Student: The target is the ascorbate-specific PTS system EIIA component from Thermoprotei.

Target sequence: MACSYNEIWKAVEERIKVVEVVSDWKEAVILAGKLLQRDNCIEESYIEGMIKTCQELGPYIAIAPGLAIPHARPEEGAQKTCFSILVVRKGVNFGSHNDPVYIVVAFSSPDKKSHLKFLQVLAELFANKGEQIVNSLREAKNTYEALSILRELL

Starting minibinder: DPELDELIKELFYAVIEAYEKGKTEAWKEAVKFLVKMIAYRPVADDEELKEIKKEAREVIEYLKKVLKQ

The two are predicted to dock like this:
């Protein structure tokens, strides 16, 4: 467990952004994806892939109260295993029973094996600590506070 | 795969009901399985799809039993 969470922490590599509000869920996904793109974790096409996947899954992409995990097929432009975290302090609606979403975790992986592994590790984290993560991170006023909070919880 | 997507939908609402009824341990296991289905959806081959669908039906049946209590 601690070893797996450390892998998530390392894969984030300070790709956290705190915003007060976004116009809609698409903007949230784009912002989270741009953090990945900034570090060459993904190509532009992957952001479009994440939007398409969110449209196809609809409400089910928000997998727990306050939390969504946009992702796409590795072949759509993922280069590295990376996570990014967008905190939307006012929340954003994905059209789900789990709205408002405060924490958007975008995920990339270069291959199927890593894709399946890290989404399952993330699922374990959120099943066990998701409420704590959402409640604590939505209070962060900036990236610095968000990183400090995340470090403590992982 | 429309059958997988229907199973995801069914599981999603069972997960919500488990949460609302305070079935914490069942809810945790169901959320992890829901994420597994979503993770497999874009990358699974035909054999993996067959297996995950079979497993999904078992999990949904289990949740329905727990939620009746």
């Amino acid at each position: 467990m601690a070893c797996s969470y450390n892998e998530i922490w390392k894969a984030v590599e300070e790709r956290i952004k705190v915003v007060e509000v976004v116009s809609d869920w698409k903007e949230a996904v784009i912002l989270a994806g741009k953090l990945l793109q900034r570090d060459n974790c993904i190509e532009e096409s992957y952001i479009e892939g994440m939007i398409k996947t969110c449209q196809e899954l609809g409400p089910y992409i928000a997998i727990a109260p306050g939390l969504a995990i946009p992702h796409a097929r590795p072949e759509e432009g993922a280069q590295k295993t990376c996570f990014s975290i967008l905190v939307v302090r006012k929340g954003v609606n994905f059209g789900s029973h789990n709205d408002p979403v405060y924490i958007v975790v975008a995920f990339s992986s270069p291959d199927k094996k890593s894709h399946l592994k890290f989404l399952q590790v993330l699922a374990e984290l959120f099943a066990n600590k998701g409420e704590q993560i959402v409640n604590s991170l939505r209070e962060a006023k900036n990236t610095y506070e968000a990183l400090s909070i995340l470090r403590e919880l992982l | 795969d429309p059958e997988l997507d229907e199973l995801i939908k069914e599981l999603f609402y069972a997960v919500i009901e488990a949460y609302e009824k305070g079935k914490t341990e069942a809810w945790k296991e169901a959320v992890k399985f829901l994420v597994k289905m979503i993770a497999y959806r874009p990358v699974a081959d035909d054999e993996e799809l067959k297996e995950i669908k079979k497993e999904a039906r078992e999990v949904i049946e289990y949740l329905k039993k727990v939620l009746k209590q």

All structures and binding outcomes here are computational estimates, and none has been measured.

In the binder's second helix, Lys32 lies against target Ala123, Glu124 and Ala127, forming a salt bridge with Glu124. Does the binder attach better after Lys32His?

Tutor: No, it is predicted to attach less well. Histidine still touches Ala123 and Glu124, but losing both the bridge and the Ala127 contact probably hurts.

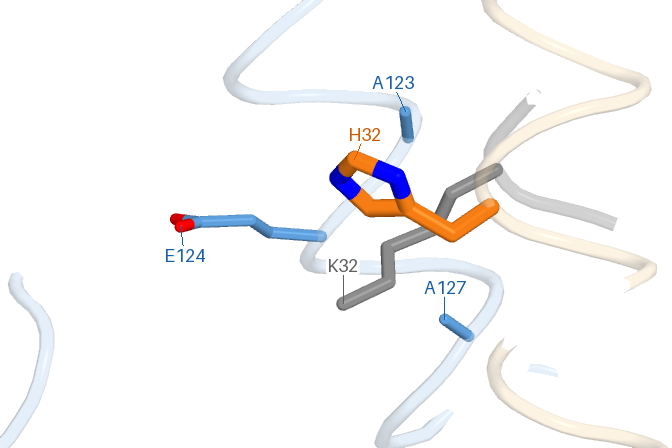
Lys32His beside target Ala123, Glu124 and Ala127, with the old side chain gray, the new orange and the target blue. In every panel, a dashed line is a polar contact in that particular model; some don't hold up in repeat predictions, and the text doesn't count them.

Student: Binder Val35 touches target Ile63, Leu119 and Ala123, and Ile38 touches target Leu57. True or false: with Lys32Asn + Val35Phe + Ile38Trp, it no longer binds as well as the start.

Tutor: True, predicted binding is far weaker. Both rings find new partners, including target Ile69, but Asn32 only grazes the surface. The rings may be too bulky, though no change is isolated.

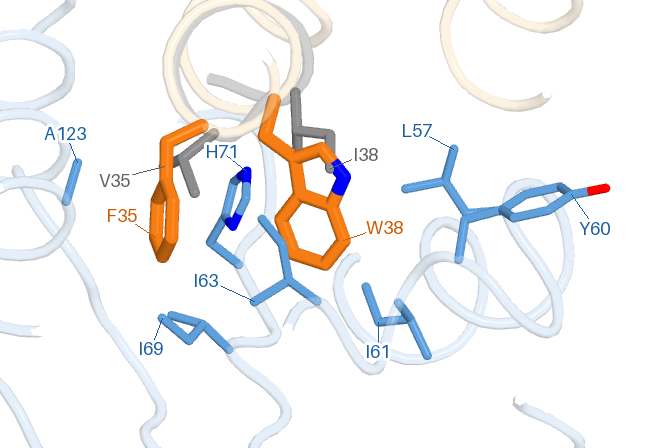
Val35Phe and Ile38Trp among target Leu57, Ile63, Ile69 and His71.

Student: Binder Ile8 rests on target Tyr60, Leu34 grazes target Ile63, and Val43 meets target Lys112, His115 and Leu116. Does Ile8Phe + Leu34Ala + Val43Gln strengthen the hold?

Tutor: No, modelled binding gets much weaker, with no reliable placement to inspect. Polar glutamine may suit valine's niche poorly, but any of the changes could be responsible.

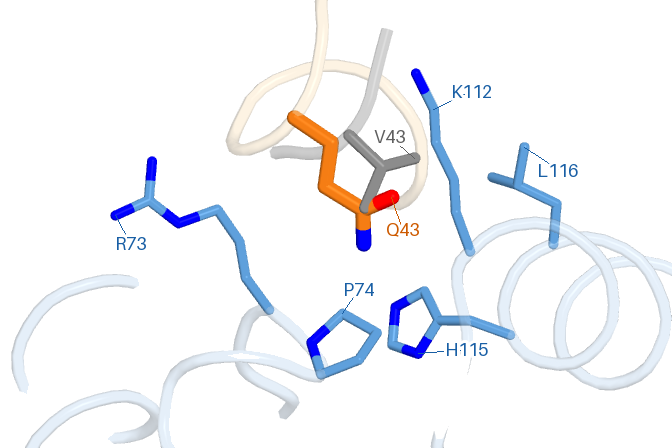
Val43Gln with target Lys112, His115 and Leu116.

Student: Returning to the binder's salt-bridging Lys32, and Ile38 on target Leu57, does Lys32Ile + Ile38Leu weaken binding?

Tutor: No, it strengthens predicted binding, making this the best design so far. Ile32 retains target Ala123, Glu124 and Ala127, suggesting that nonpolar packing can do without the bridge. Leu38 keeps Leu57 and adds a backbone hydrogen bond to target His71. Either change could explain the gain.

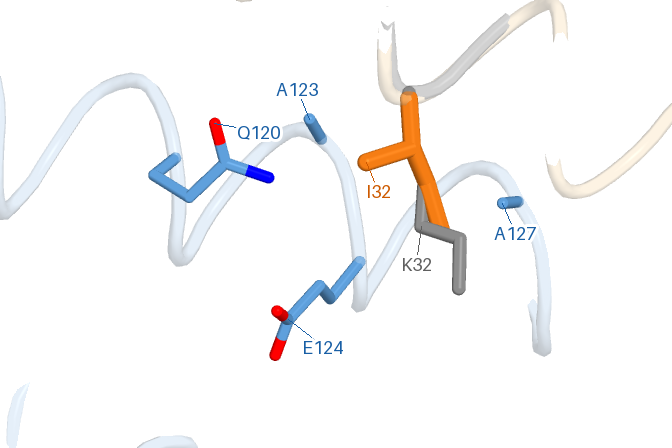
Lys32Ile beside target Ala123, Glu124 and Ala127.

Student: On that design, loop residue Asp45 just brushes target Lys112. Which way does Asp45Thr shift affinity?

Tutor: Neither way; predicted affinity is about unchanged, so Asp45 stays. Threonine is similarly peripheral. Leu38's hydrogen bond disappears, suggesting it matters little.

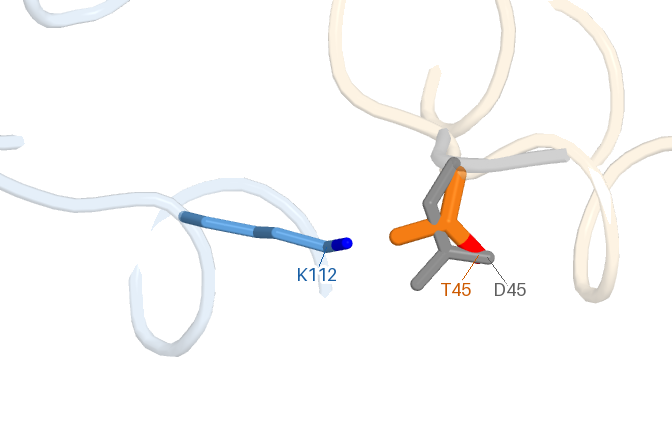
Asp45Thr near target Lys112.

Student: Phe12, in the binder's first helix, covers target Pro59 and Tyr60, while loop residue Ala44 skims target Lys112. Does Phe12Lys + Ala44Gly attach better?

Tutor: No, it is expected to attach far less well, and its position is uncertain. Lysine may forfeit the aromatic packing, and glycine may loosen the loop.

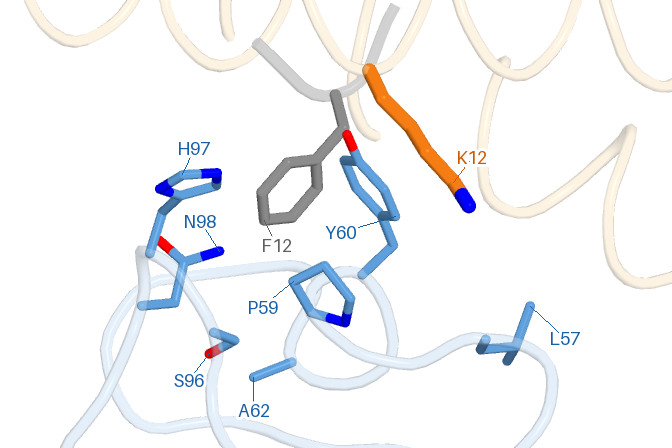
Phe12Lys with target Pro59, Tyr60 and His97.

Student: Binder Val31 scarcely reaches target Ile63. True or false: Val31His binds less well than the best design so far.

Tutor: True, according to the prediction. Histidine hydrogen-bonds to Ile63's backbone and adds target Ala64 and Phe126, but binder Val35 loses target Leu119. Accommodating a larger polar ring may cost more than it returns.

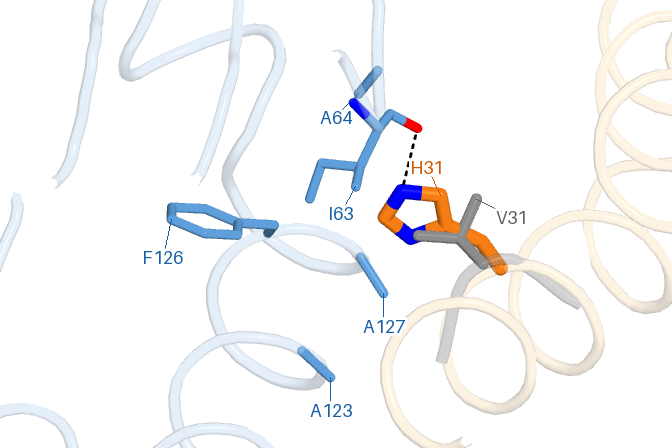
Val31His beside target Ile63, Ala64 and Phe126.

Student: Binder Tyr13 brushes target Tyr60, and Glu48, in the third helix, forms a salt bridge with target Lys112. Does Tyr13Thr + Glu48Gln strengthen the hold?

Tutor: No, computed binding gets weaker. Thr13 has no lasting contact, and Gln48 replaces the bridge with a hydrogen bond. Lost charge pairing is a plausible cause, though Thr13 may contribute.

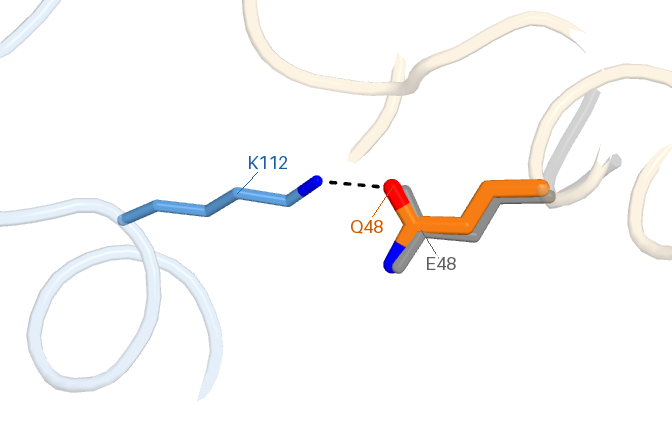
Glu48Gln beside target Lys112.

Student: Binder Ile16 touches target His97, and Lys28 touches target Ala127. Does Ile16Leu + Lys28Gln weaken binding?

Tutor: No, predicted binding looks unaffected, and neither change is kept. Both contacts survive, and Gln28 adds a hydrogen bond to Ala127's backbone, perhaps merely replacing one with water.

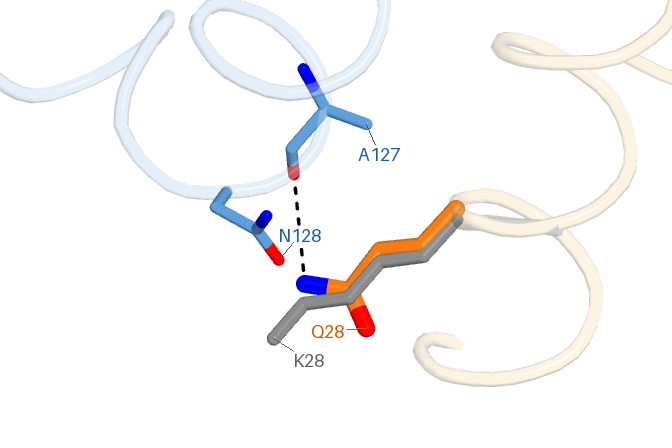
Lys28Gln near target Ala127 and Asn128.

Student: Binder Lys36 now only grazes target Gln120, while Ile8 rests on target Tyr60 and Val43 on target Lys112, His115 and Leu116. Predict how Ile8Val + Lys36Glu + Val43Ala shifts affinity.

Tutor: Downward; predicted affinity drops sharply. The binder shifts, putting Ala43 on target Arg73 and Glu36 against target His115, Leu116 and Leu119. Binder Glu25 also approaches the like-charged target Glu124. Shrinking Val43 may remove an anchor, although the changes cannot be separated.

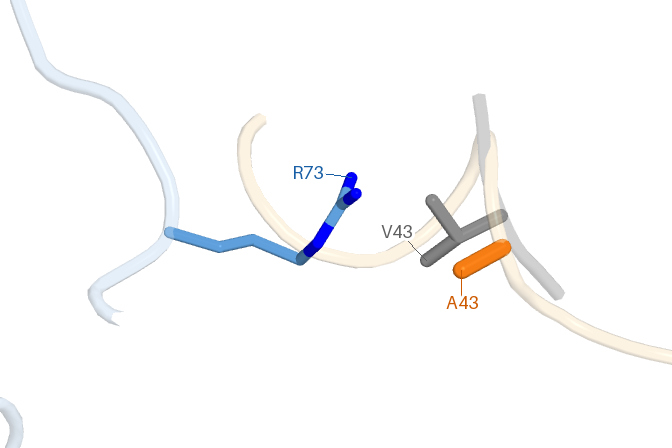
Val43Ala near target Arg73, with the old binder laid onto the new pose.

Student: Binder Val35 sits among target Ile63, Leu119 and Ala123, and Leu38 contacts target Leu57 and His71. Does Val35Ile + Leu38Ile attach better?

Tutor: No, it is modelled to attach less well. Ile35 loses Leu119, and Ile38 makes only glancing contacts. This patch seems sensitive to shape as well as hydrophobicity.

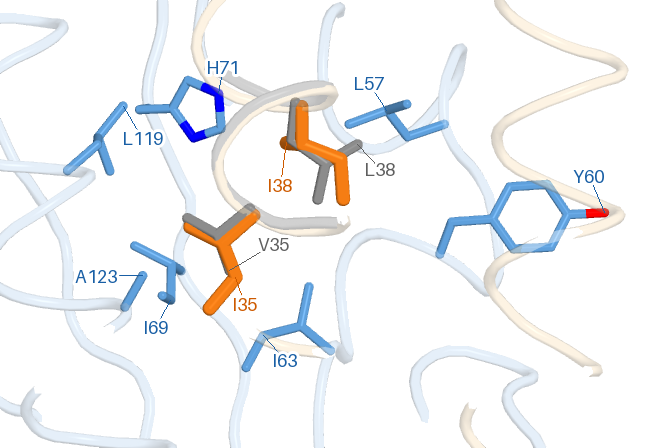
Val35Ile + Leu38Ile among target Leu57, Ile63, His71 and Leu119.

Student: Binder Leu34 grazes target Ile63, while Ala39 touches target Leu119 and makes a backbone hydrogen bond to target His115. True or false: Leu34Met + Ala39Ser binds less well.

Tutor: True, predicted binding falls. Met34 reaches target Tyr60 and Ser39 keeps alanine's partners, so the contacts don't explain the decline.

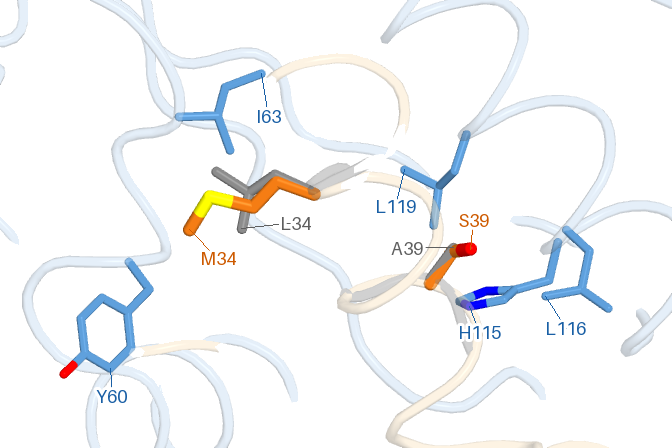
Leu34Met + Ala39Ser near target Tyr60, Ile63, His115 and Leu119.

Student: Binder Ile32 lies on target Ala123, Glu124 and Ala127, and Tyr40 on target Leu116. Does Ile32Val + Tyr40Asp strengthen the hold?

Tutor: No, computed binding gets far weaker, and no dependable arrangement emerges. Aspartate probably suits nonpolar Leu116 poorly, and valine offers less packing surface.

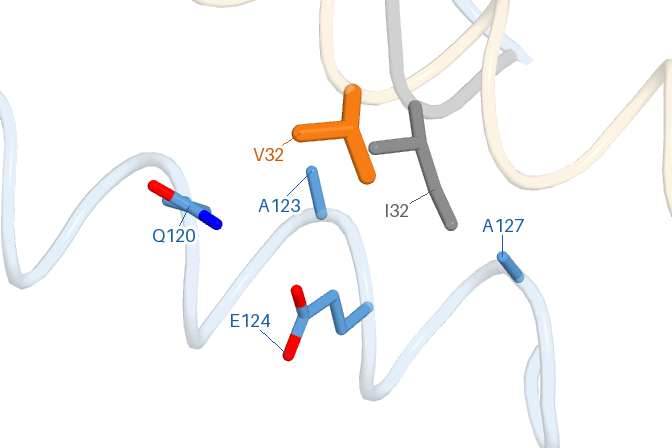
Ile32Val with target Ala123, Glu124 and Ala127.

Student: Back at binder Phe12, over target Pro59 and Tyr60, does Phe12Tyr weaken binding?

Tutor: No, modelled binding looks unaffected, so Phe12 stays. Tyrosine preserves that packing and hydrogen-bonds to target Ser96 and the backbone of His97. The ring seems to be what counts.

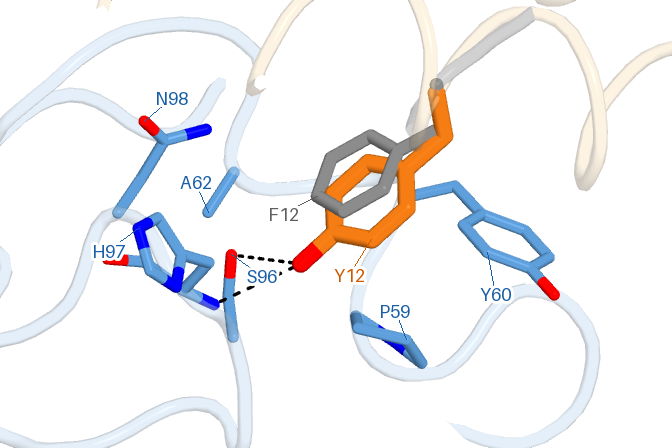
Phe12Tyr among target Pro59, Tyr60, Ser96 and His97.

Student: Pro42, late in the binder's second helix, touches target Arg73. Which way does Pro42Gln shift affinity?

Tutor: Upward; predicted affinity rises, and this variant becomes the best design so far. Gln42 hydrogen-bonds to target Thr53 and lies against His71, Ala72, Arg73 and His115. That reach apparently outweighs the backbone hydrogen bonds lost by binder Leu38, Ala39 and Val43.

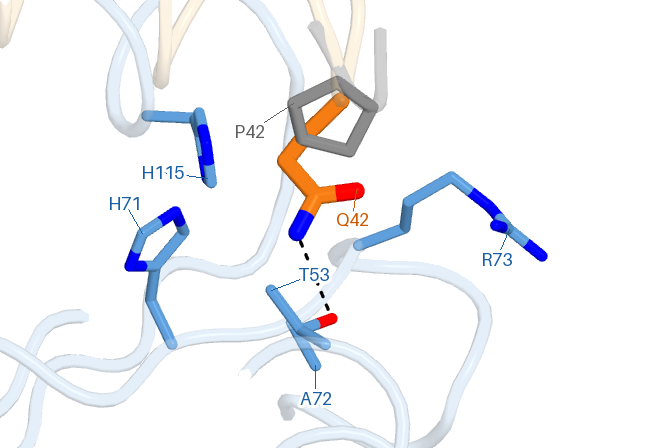
Pro42Gln among target Thr53, His71, Arg73 and His115.

Student: In that design's first helix, Lys9 touches target Tyr60, while Pro2 and Val15 make no consistent target contact. Does Pro2Ala + Lys9Ala + Val15Ser attach better?

Tutor: Yes, it is predicted to attach better, and the changes are kept. Ala9 still touches Tyr60, and Ala2 and Ser15 gain no steady partners, so the contacts leave the improvement unexplained.

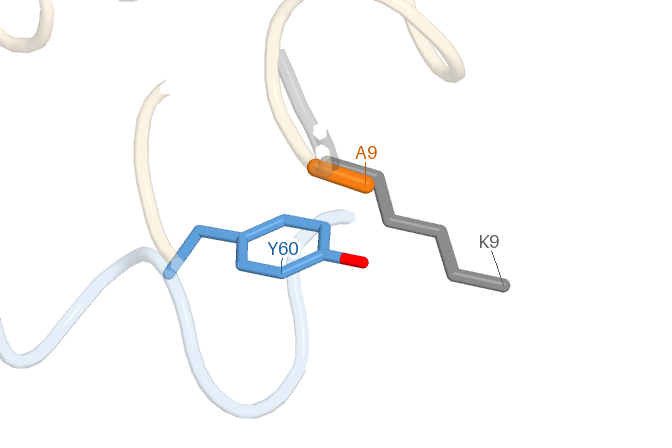
Lys9Ala beside target Tyr60.

Student: Which design is best overall?

Tutor: The one carrying Pro2Ala + Lys9Ala + Val15Ser + Lys32Ile + Ile38Leu + Pro42Gln. Its predicted binding is far better than the start's, and its interface is confidently modelled.

Final sequence: DAELDELIAELFYASIEAYEKGKTEAWKEAVIFLVKMLAYRQVADDEELKEIKKEAREVIEYLKKVLKQ

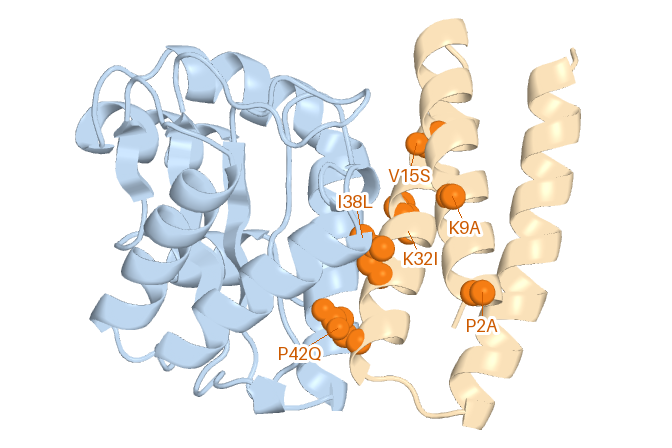
The final complex, with the target pale blue, the binder pale orange and side chains that differ from the start as orange spheres.

Student: What does this target want from a binder?

Tutor: The predictions favor a closely fitting, largely nonpolar second helix: Ile32 against target Glu124 and Ala127, Val35 among target Ile63, Leu119 and Ala123, Leu38 on target Leu57, Ala39 on target Leu119, and Tyr40 and Val43 by target Leu116. The first helix supplies an aromatic ring at position 12 for target Pro59 and Tyr60. Around these, they favor Gln42 reaching target Thr53 and an acidic residue at 48 facing target Lys112.

They disfavor histidine at binder positions 31 and 32. Judging only from combined changes, they also discourage extra bulk at 35, tryptophan at 38, lysine at 12, aspartate at 40, and a smaller or polar residue at 43. Extra hydrogen bonds alone do not reliably improve predicted binding.